User: The target is a cupin domain-containing protein from Negativicutes: MIKRAGTFNEEIRPNMLGGKGEVKLMHLMEGGEFQGKGRLFSINTIKPGCSIGSHQHKGDVEAYYVLKGEATYYDNGERTILKPGDMAFTDNMQSHGIENEGTEDVEVLALILYA
The starting design is a 90-residue minibinder: GLFEFFFRLFLEAFKRRYGSAPTEKQYRASRRFLEALLRGEYGRDLREKLRRKYGGNASEEQRERLYRRYFDRYEDDIFWEFDQKVLDKQ

Structure prediction before any mutation:
């Protein structure tokens, strides 16, 4: 199966996990395609001033790969800057959050797998 | 129905996230929480997505596939609220 550009389901999440503004998720995989192994594979677009609130992963893990822009990233509360090509991995029982404090869109590829 | 299917998904996720099935007290609180959740914005959004995709003609199998996709997408948000509104108060 091939999914062509422009055919993916998109959604807007306001105040995602206690964050600011809105985050757009473009879902690359859905439902049974994960074969019970995960639940998210998406490109998340975070506009200036928007964020995903810090939260803990329980029973799963998440990877963010930065496609575009510079993101302020909180790794168990520790602030750092992620740039295009950087990857952040949040292991089971760890916490993370991501914020766009810049002037350009931030795009990240997000993957959640079950632990 | 919607509630019972969605609650089953919730319980599966509960065990995955917390390592065990809920206690009797947690089970009752979880049921009340999810009932309230599905009466609110999540339930309205889910029913609208179902209507938009199938126009009110969805088979039971089609509805359950959509419910699981929705749960997969919103699991973090649902448990973020659950942790704050239920578990943090206990």
């Amino acid at each position: 199966m091939i999914k062509r550009a422009g055919t993916f389901n998109e959604e807007i999440r306001p105040n995602m996990l206690g964050g600011k503004g809105e985050v757009k998720l473009m879902h690359l995989m859905e439902g049974g395609e994960f074969q019970g192994k995960g639940r998210l594979f998406s490109i998340n677009t975070i506009k200036p001033g928007c964020s995903i609130g810090s939260h803990q992963h329980k029973g799963d893990v998440e990877a963010y790969y930065v496609l575009k822009g510079e993101a302020t990233y909180y790794d168990n509360g520790e602030r750092t800057i992620l740039k295009p090509g950087d990857m952040a991995f949040t292991d089971n029982m760890q916490s993370h959050g991501i914020e766009n404090e810049g002037t350009e869109d931030v795009e990240v590829l997000a993957l959640i797998l079950y632990a | 129905g919607l509630f019972e299917f969605f609650f089953r998904l919730f319980l599966e996720a509960f065990k995955r996230r917390y390592g065990s099935a809920p206690t009797e007290k947690q089970y009752r609180a979880s049921r009340r929480f999810l009932e309230a959740l599905l009466r609110g914005e999540y339930g309205r959004d889910l029913r609208e997505k179902l209507r938009r995709k199938y126009g009110g003609n969805a088979s039971e199998e089609q509805r359950e596939r959509l419910y699981r996709r929705y749960f997969d997408r919103y699991e973090d948000d649902i448990f973020w609220e659950f942790d704050q509104k239920v578990l943090d108060k206990q």
Where do they meet?

Advisor: Binder helix 4 lies against target strand residues Glu11, Arg13 and Arg39 and the loop carrying Leu17, while helix 1 reaches target Lys58, Asp60 and Tyr114. All structures and outcomes here are computational predictions, and none comes from an assay.

User: What does the binder change Asp76Asn do in the first trial?

Advisor: Asp76, in helix 4, forms a salt bridge with target Arg39 and rests against Leu17. The change is predicted to be harmful. No reliable pose emerges, but the lost negative charge is a plausible cause.

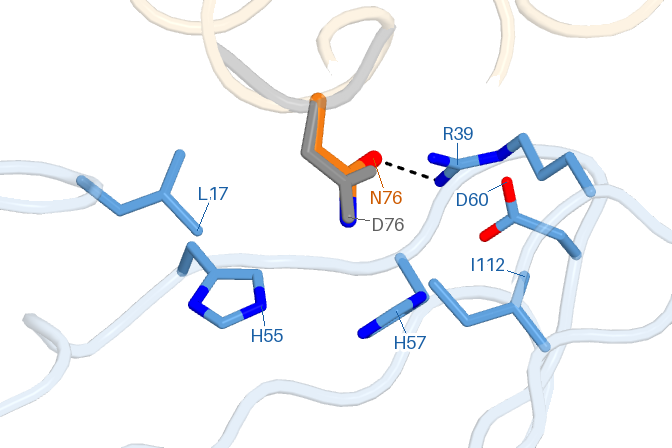
Asp76Asn near target Leu17 and Arg39, with the old side chain gray, the new one orange and target residues blue. Only one of the repeated predictions is pictured each time, with dashes for its possible hydrogen bonds; some don't hold up in repeat predictions, and the text doesn't count them.

User: And Arg16Tyr, in helix 1?

Advisor: Arg16 leans on target Tyr114, close to the similarly charged Arg39. Tyrosine is disfavored by the calculation. Its placement is uncertain, leaving the reason open.

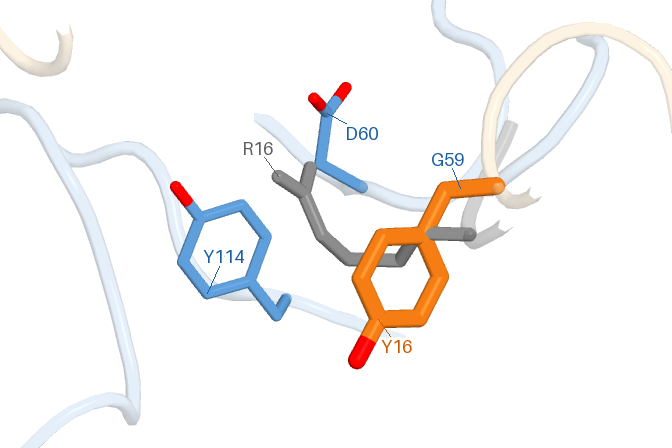
Arg16Tyr beside target Gly59, Asp60 and Tyr114.

User: What about a smaller ring, Arg16His?

Advisor: Replacing the same arginine against target Tyr114 is predicted to be deleterious. There is no trustworthy pose to interpret.

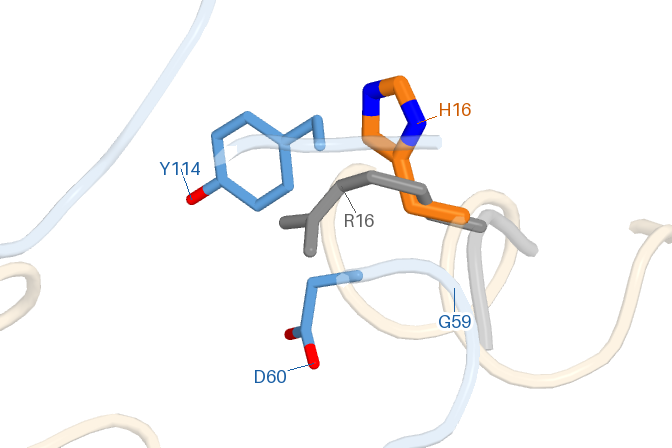
Arg16His beside target Gly59, Asp60 and Tyr114.

User: How does Asp77Asn fare?

Advisor: Asp77, in helix 4, pairs with target Arg13 and touches Leu17. The variant is inferior by the score. Its geometry is unresolved, though a neutral amide cannot keep that salt bridge.

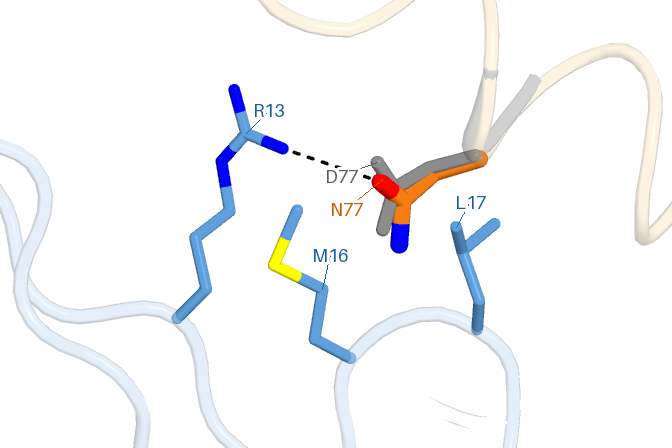
Asp77Asn near target Arg13, Met16 and Leu17.

User: And Tyr74His, on the same helix?

Advisor: Tyr74 lies against target Glu11 and Arg13, hydrogen bonding to both. The change is predicted to be helpful and gives a new running best. Histidine keeps only the packing against target Arg13, so the contacts do not readily explain the gain.

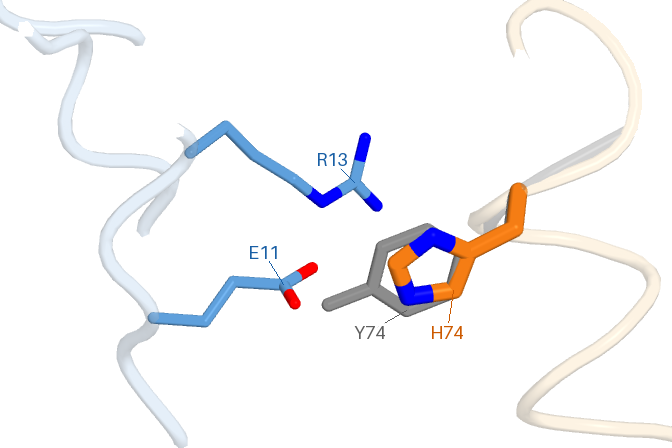
Tyr74His beside target Glu11 and Arg13.

User: With His74 carried forward, what does Arg17Glu do?

Advisor: Arg17, in helix 1, touches target Lys58 and forms a salt bridge with Asp60. Reversing its charge is predicted to be very harmful. No dependable pose results, but repulsion from target Asp60 is a reasonable inference.

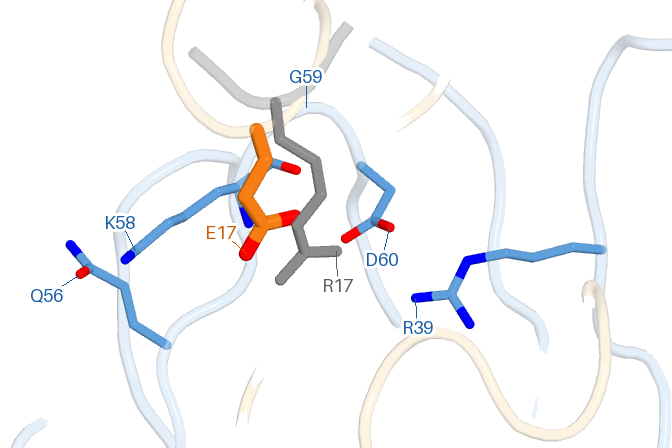
Arg17Glu near target Arg39, Lys58 and Asp60.

User: What about His74Ser?

Advisor: His74 rests on target Arg13. Serine is disfavored by the calculation, so histidine stays. The pose is uncertain; serine may be too small to preserve the packing.

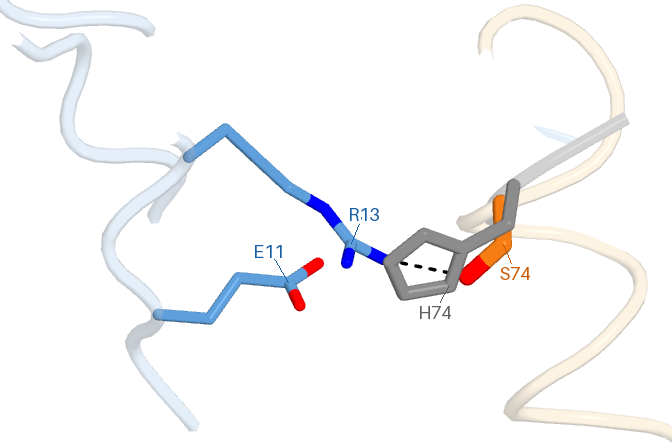
His74Ser beside target Glu11 and Arg13.

User: And next door, Arg73Ser?

Advisor: Arg73 has a salt bridge to target Glu30, contact with His27 and a backbone hydrogen bond to Arg13. The change is predicted to be highly beneficial and joins the running best. Ser73 keeps the backbone bond and adds a hydrogen bond to target Glu11, while binder Asp72 gains a backbone bond to target Arg39. The shorter side chain may let helix 4 settle more snugly.

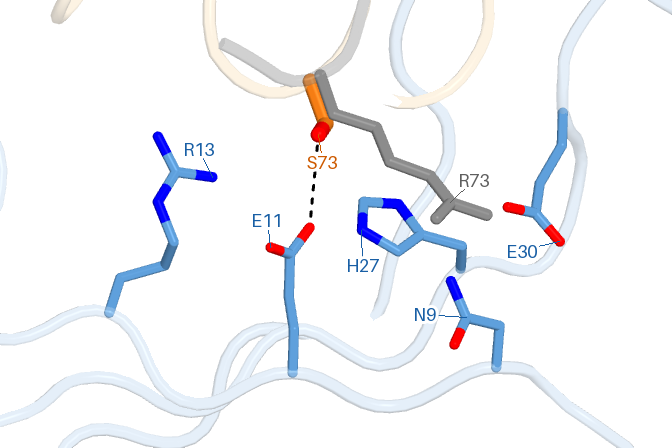
Arg73Ser among target Glu11, Arg13, His27 and Glu30.

User: How does Glu75Ile compare with that design?

Advisor: Glu75, in helix 4, lies along target Arg39 in a salt bridge. The variant is far inferior by the score. Isoleucine still touches that arginine, suggesting that packing cannot replace the charge pairing.

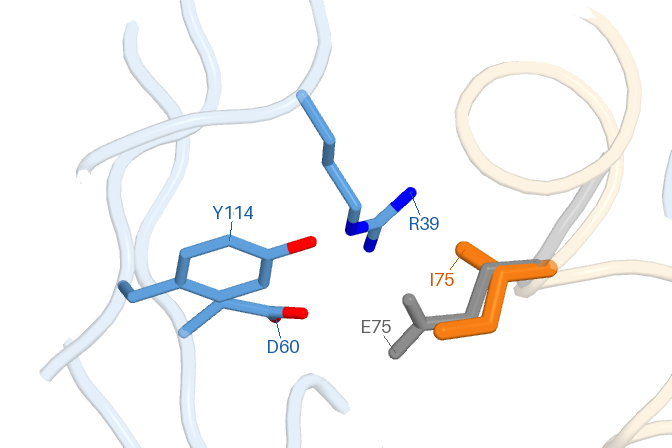
Glu75Ile near target Arg39, Asp60 and Tyr114.

User: What happens with Asp76Met?

Advisor: Asp76 pairs with target Arg39, although the target's acidic Asp60 and Glu62 are close. Methionine is strongly disfavored by the calculation. It contacts target Leu17, His55 and His57, but the salt bridge disappears and binder Trp80 leaves target Gly18. The added packing apparently fails to cover those losses.

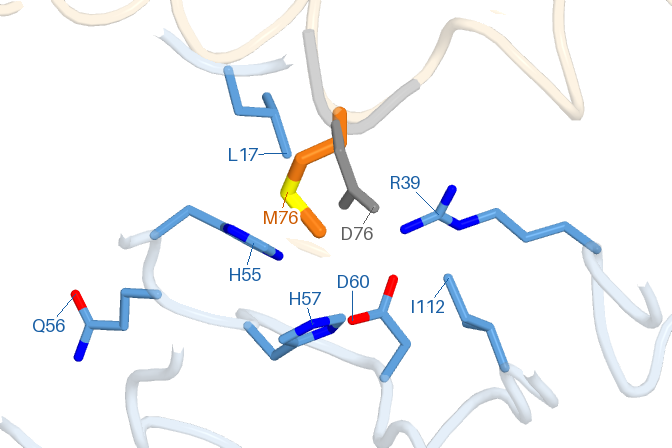
Asp76Met among target Leu17, Arg39, His55 and His57.

User: Back in helix 1, what about Arg16Leu?

Advisor: Arg16 still sits against target Tyr114, near Arg39. The change is predicted to be severely deleterious. Leucine retains the tyrosine contact and removes a possible repulsion, so the contacts leave this result unexplained.

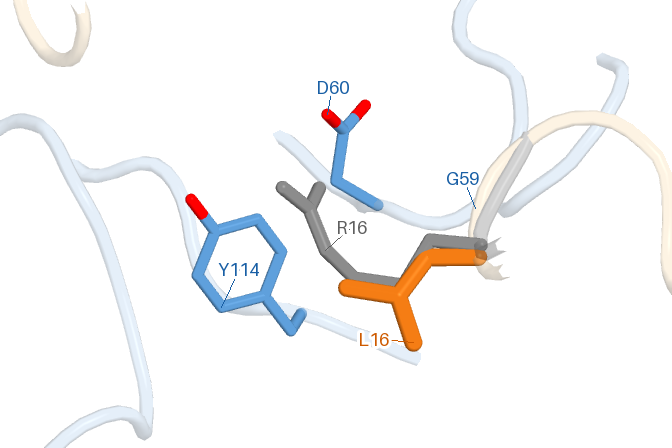
Arg16Leu beside target Gly59, Asp60 and Tyr114.

User: And Arg16Lys, which keeps the charge?

Advisor: Exchanging the arginine on target Tyr114 for lysine is predicted to be very harmful. That contact survives, but binder Asp72 loses its backbone bond to target Arg39, and binder Arg17 now has its charge near target Lys58. Arginine's particular reach or flat guanidinium group may matter more than charge alone.

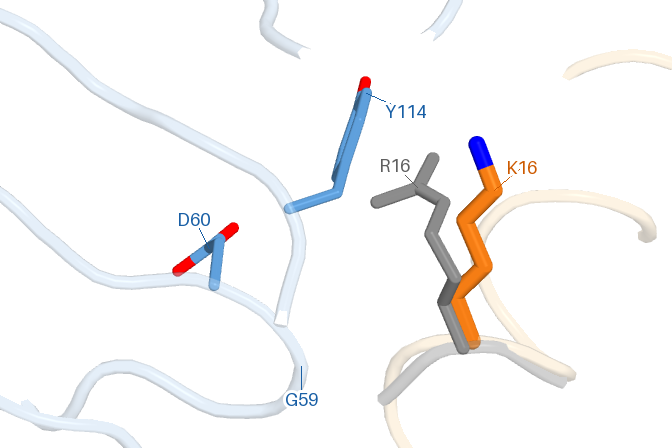
Arg16Lys beside target Gly59, Asp60 and Tyr114.

User: What does the Arg65Glu trial show?

Advisor: Arg65, in helix 4, has no persistent contact with the target. Glutamate is favored by the calculation and is carried into the running best. It only grazes target Gly31, too little to explain the gain, though longer-range electrostatics could contribute.

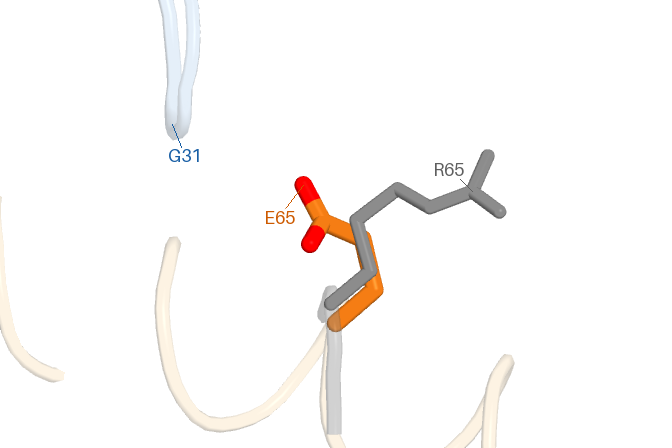
Arg65Glu near target Gly31.

User: How does Glu75Ile fare on this new background?

Advisor: Glu75 still forms its salt bridge with target Arg39. The change is again strongly disfavored by the calculation. Isoleucine keeps only the packing, and binder Asp72 loses its backbone bond to the same arginine. Both trials point to a need for the carboxylate.

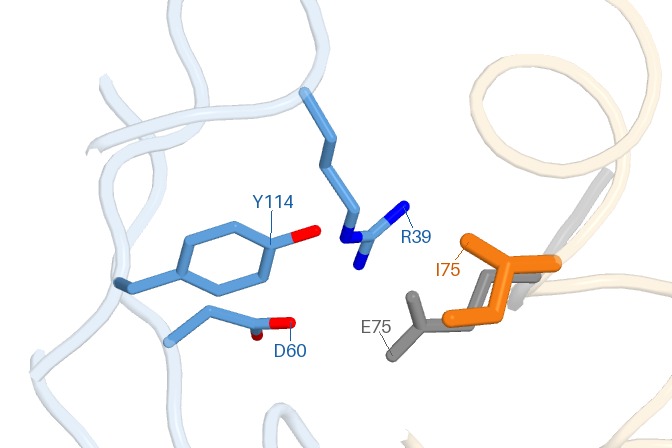
Glu75Ile near target Arg39, Asp60 and Tyr114.

User: What about Asp77Trp?

Advisor: Asp77 pairs with target Arg13, touches Leu17 and hydrogen bonds to that leucine's backbone. Tryptophan is far inferior by the score. It merely brushes target Leu17, and losing both polar interactions probably accounts for the drop.

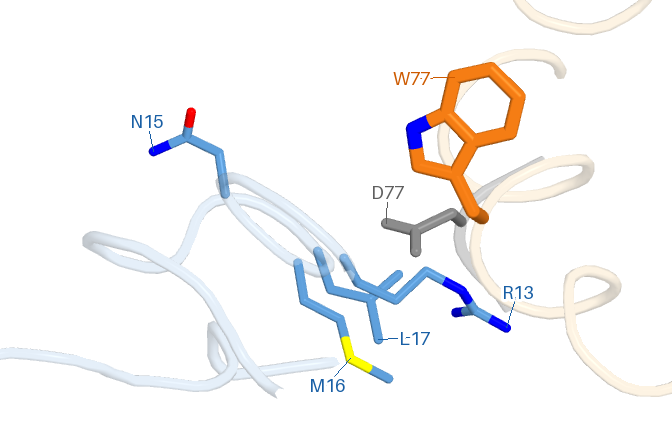
Asp77Trp among target Arg13, Asn15, Met16 and Leu17.

User: And Arg17Gln?

Advisor: In the running best, Arg17 touches target Lys58 and lies near Arg39, without its earlier salt bridge to Asp60. The change is predicted to be neutral, and arginine stays. Glutamine still rests on target Lys58, to which binder Tyr18 gains a hydrogen bond. Positive charge seems dispensable here.

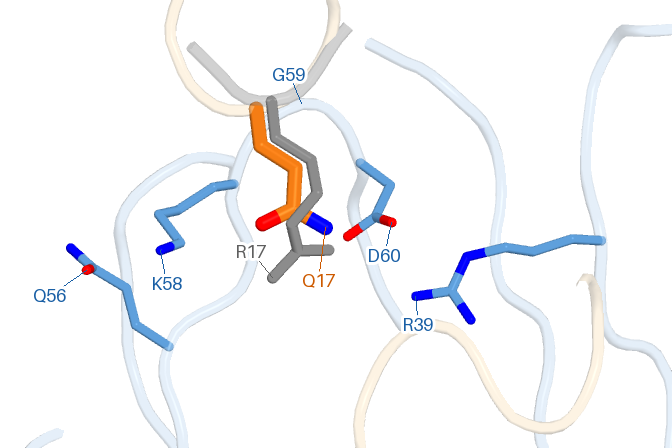
Arg17Gln near target Arg39, Lys58 and Asp60.

User: How about Arg17His?

Advisor: Replacing the same arginine beside target Lys58 is predicted to be harmless, leaving the running best unchanged. Histidine preserves that contact, consistent with a position that accepts neutral polar side chains.

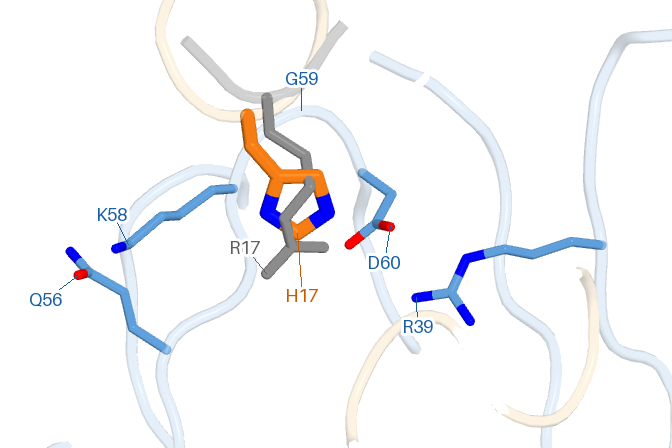
Arg17His near target Arg39, Lys58 and Asp60.

User: What does Asp77Pro do?

Advisor: Asp77 links target Arg13 and the Leu17 backbone. Proline is predicted to be highly deleterious. It scarcely reaches either residue, and the hydrogen bonds from binder Asp72 and Ser73 to target Arg39 and Glu11 vanish. Besides removing the carboxylate, proline may distort the helix.

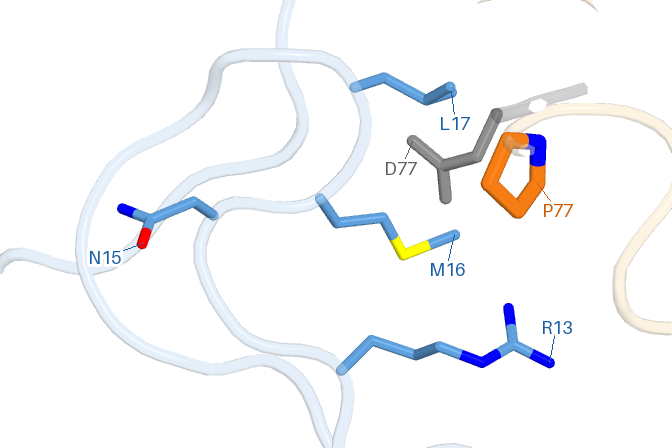
Asp77Pro among target Arg13, Asn15, Met16 and Leu17.

User: And Asp76Arg?

Advisor: Asp76 lies against target Leu17 and pairs with Arg39, near Asp60 and Glu62. The reversal is strongly disfavored by the calculation. No reliable pose is available, but all the replacements here suggest that attraction to target Arg39 outweighs repulsion from the nearby acids.

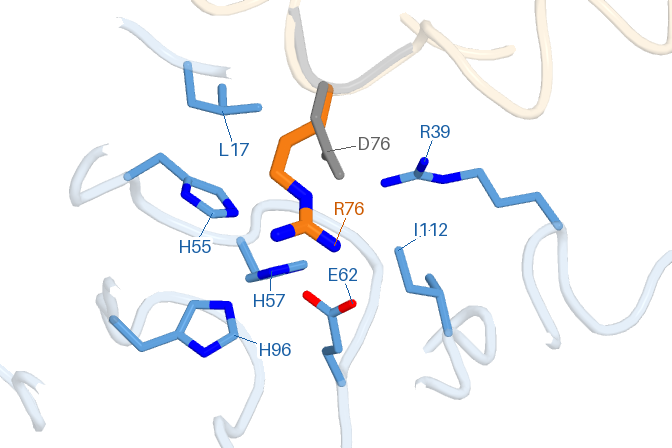
Asp76Arg laid onto the earlier design's pose, near target Leu17, Arg39 and Glu62.

User: Which design ranks best overall?

Advisor: The Arg65Glu/Arg73Ser/Tyr74His variant, which is far superior to the start by the score and has a confidently predicted interface.
Its sequence is: GLFEFFFRLFLEAFKRRYGSAPTEKQYRASRRFLEALLRGEYGRDLREKLRRKYGGNASEEQREELYRRYFDSHEDDIFWEFDQKVLDKQ

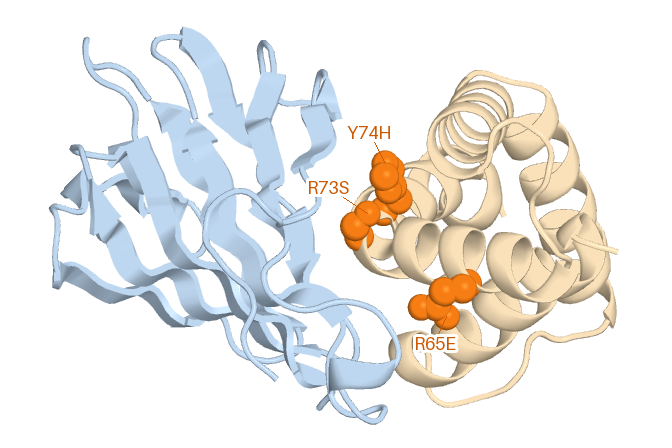
The whole final complex, with the target pale blue, the binder pale orange and side chains that differ from the start as orange spheres.

User: What does this target want from a binder?

Advisor: The predictions favor an acidic stretch of helix 4 facing the target's arginines. Binder Glu75 and Asp76 pair with target Arg39, and binder Asp77 engages target Arg13 and the Leu17 backbone. Beside them, the calculation prefers a small, polar serine at 73, bonding to target Glu11, and histidine over tyrosine or serine at 74, against target Arg13. At the edge, it prefers glutamate to arginine at 65.

In helix 1, arginine is favored at 16, against target Tyr114, while 17 tolerates arginine, glutamine or histidine. Binder Arg69, Asp72, Trp80 and Asp83 also contact target Glu30, Arg39, Leu17 and Lys58 respectively, though no trial tests their importance.

The predictions argue against removing the carboxylates at binder positions 75 to 77, even for hydrophobic packing, against placing an acid at 17, and against replacing Arg16, even with lysine.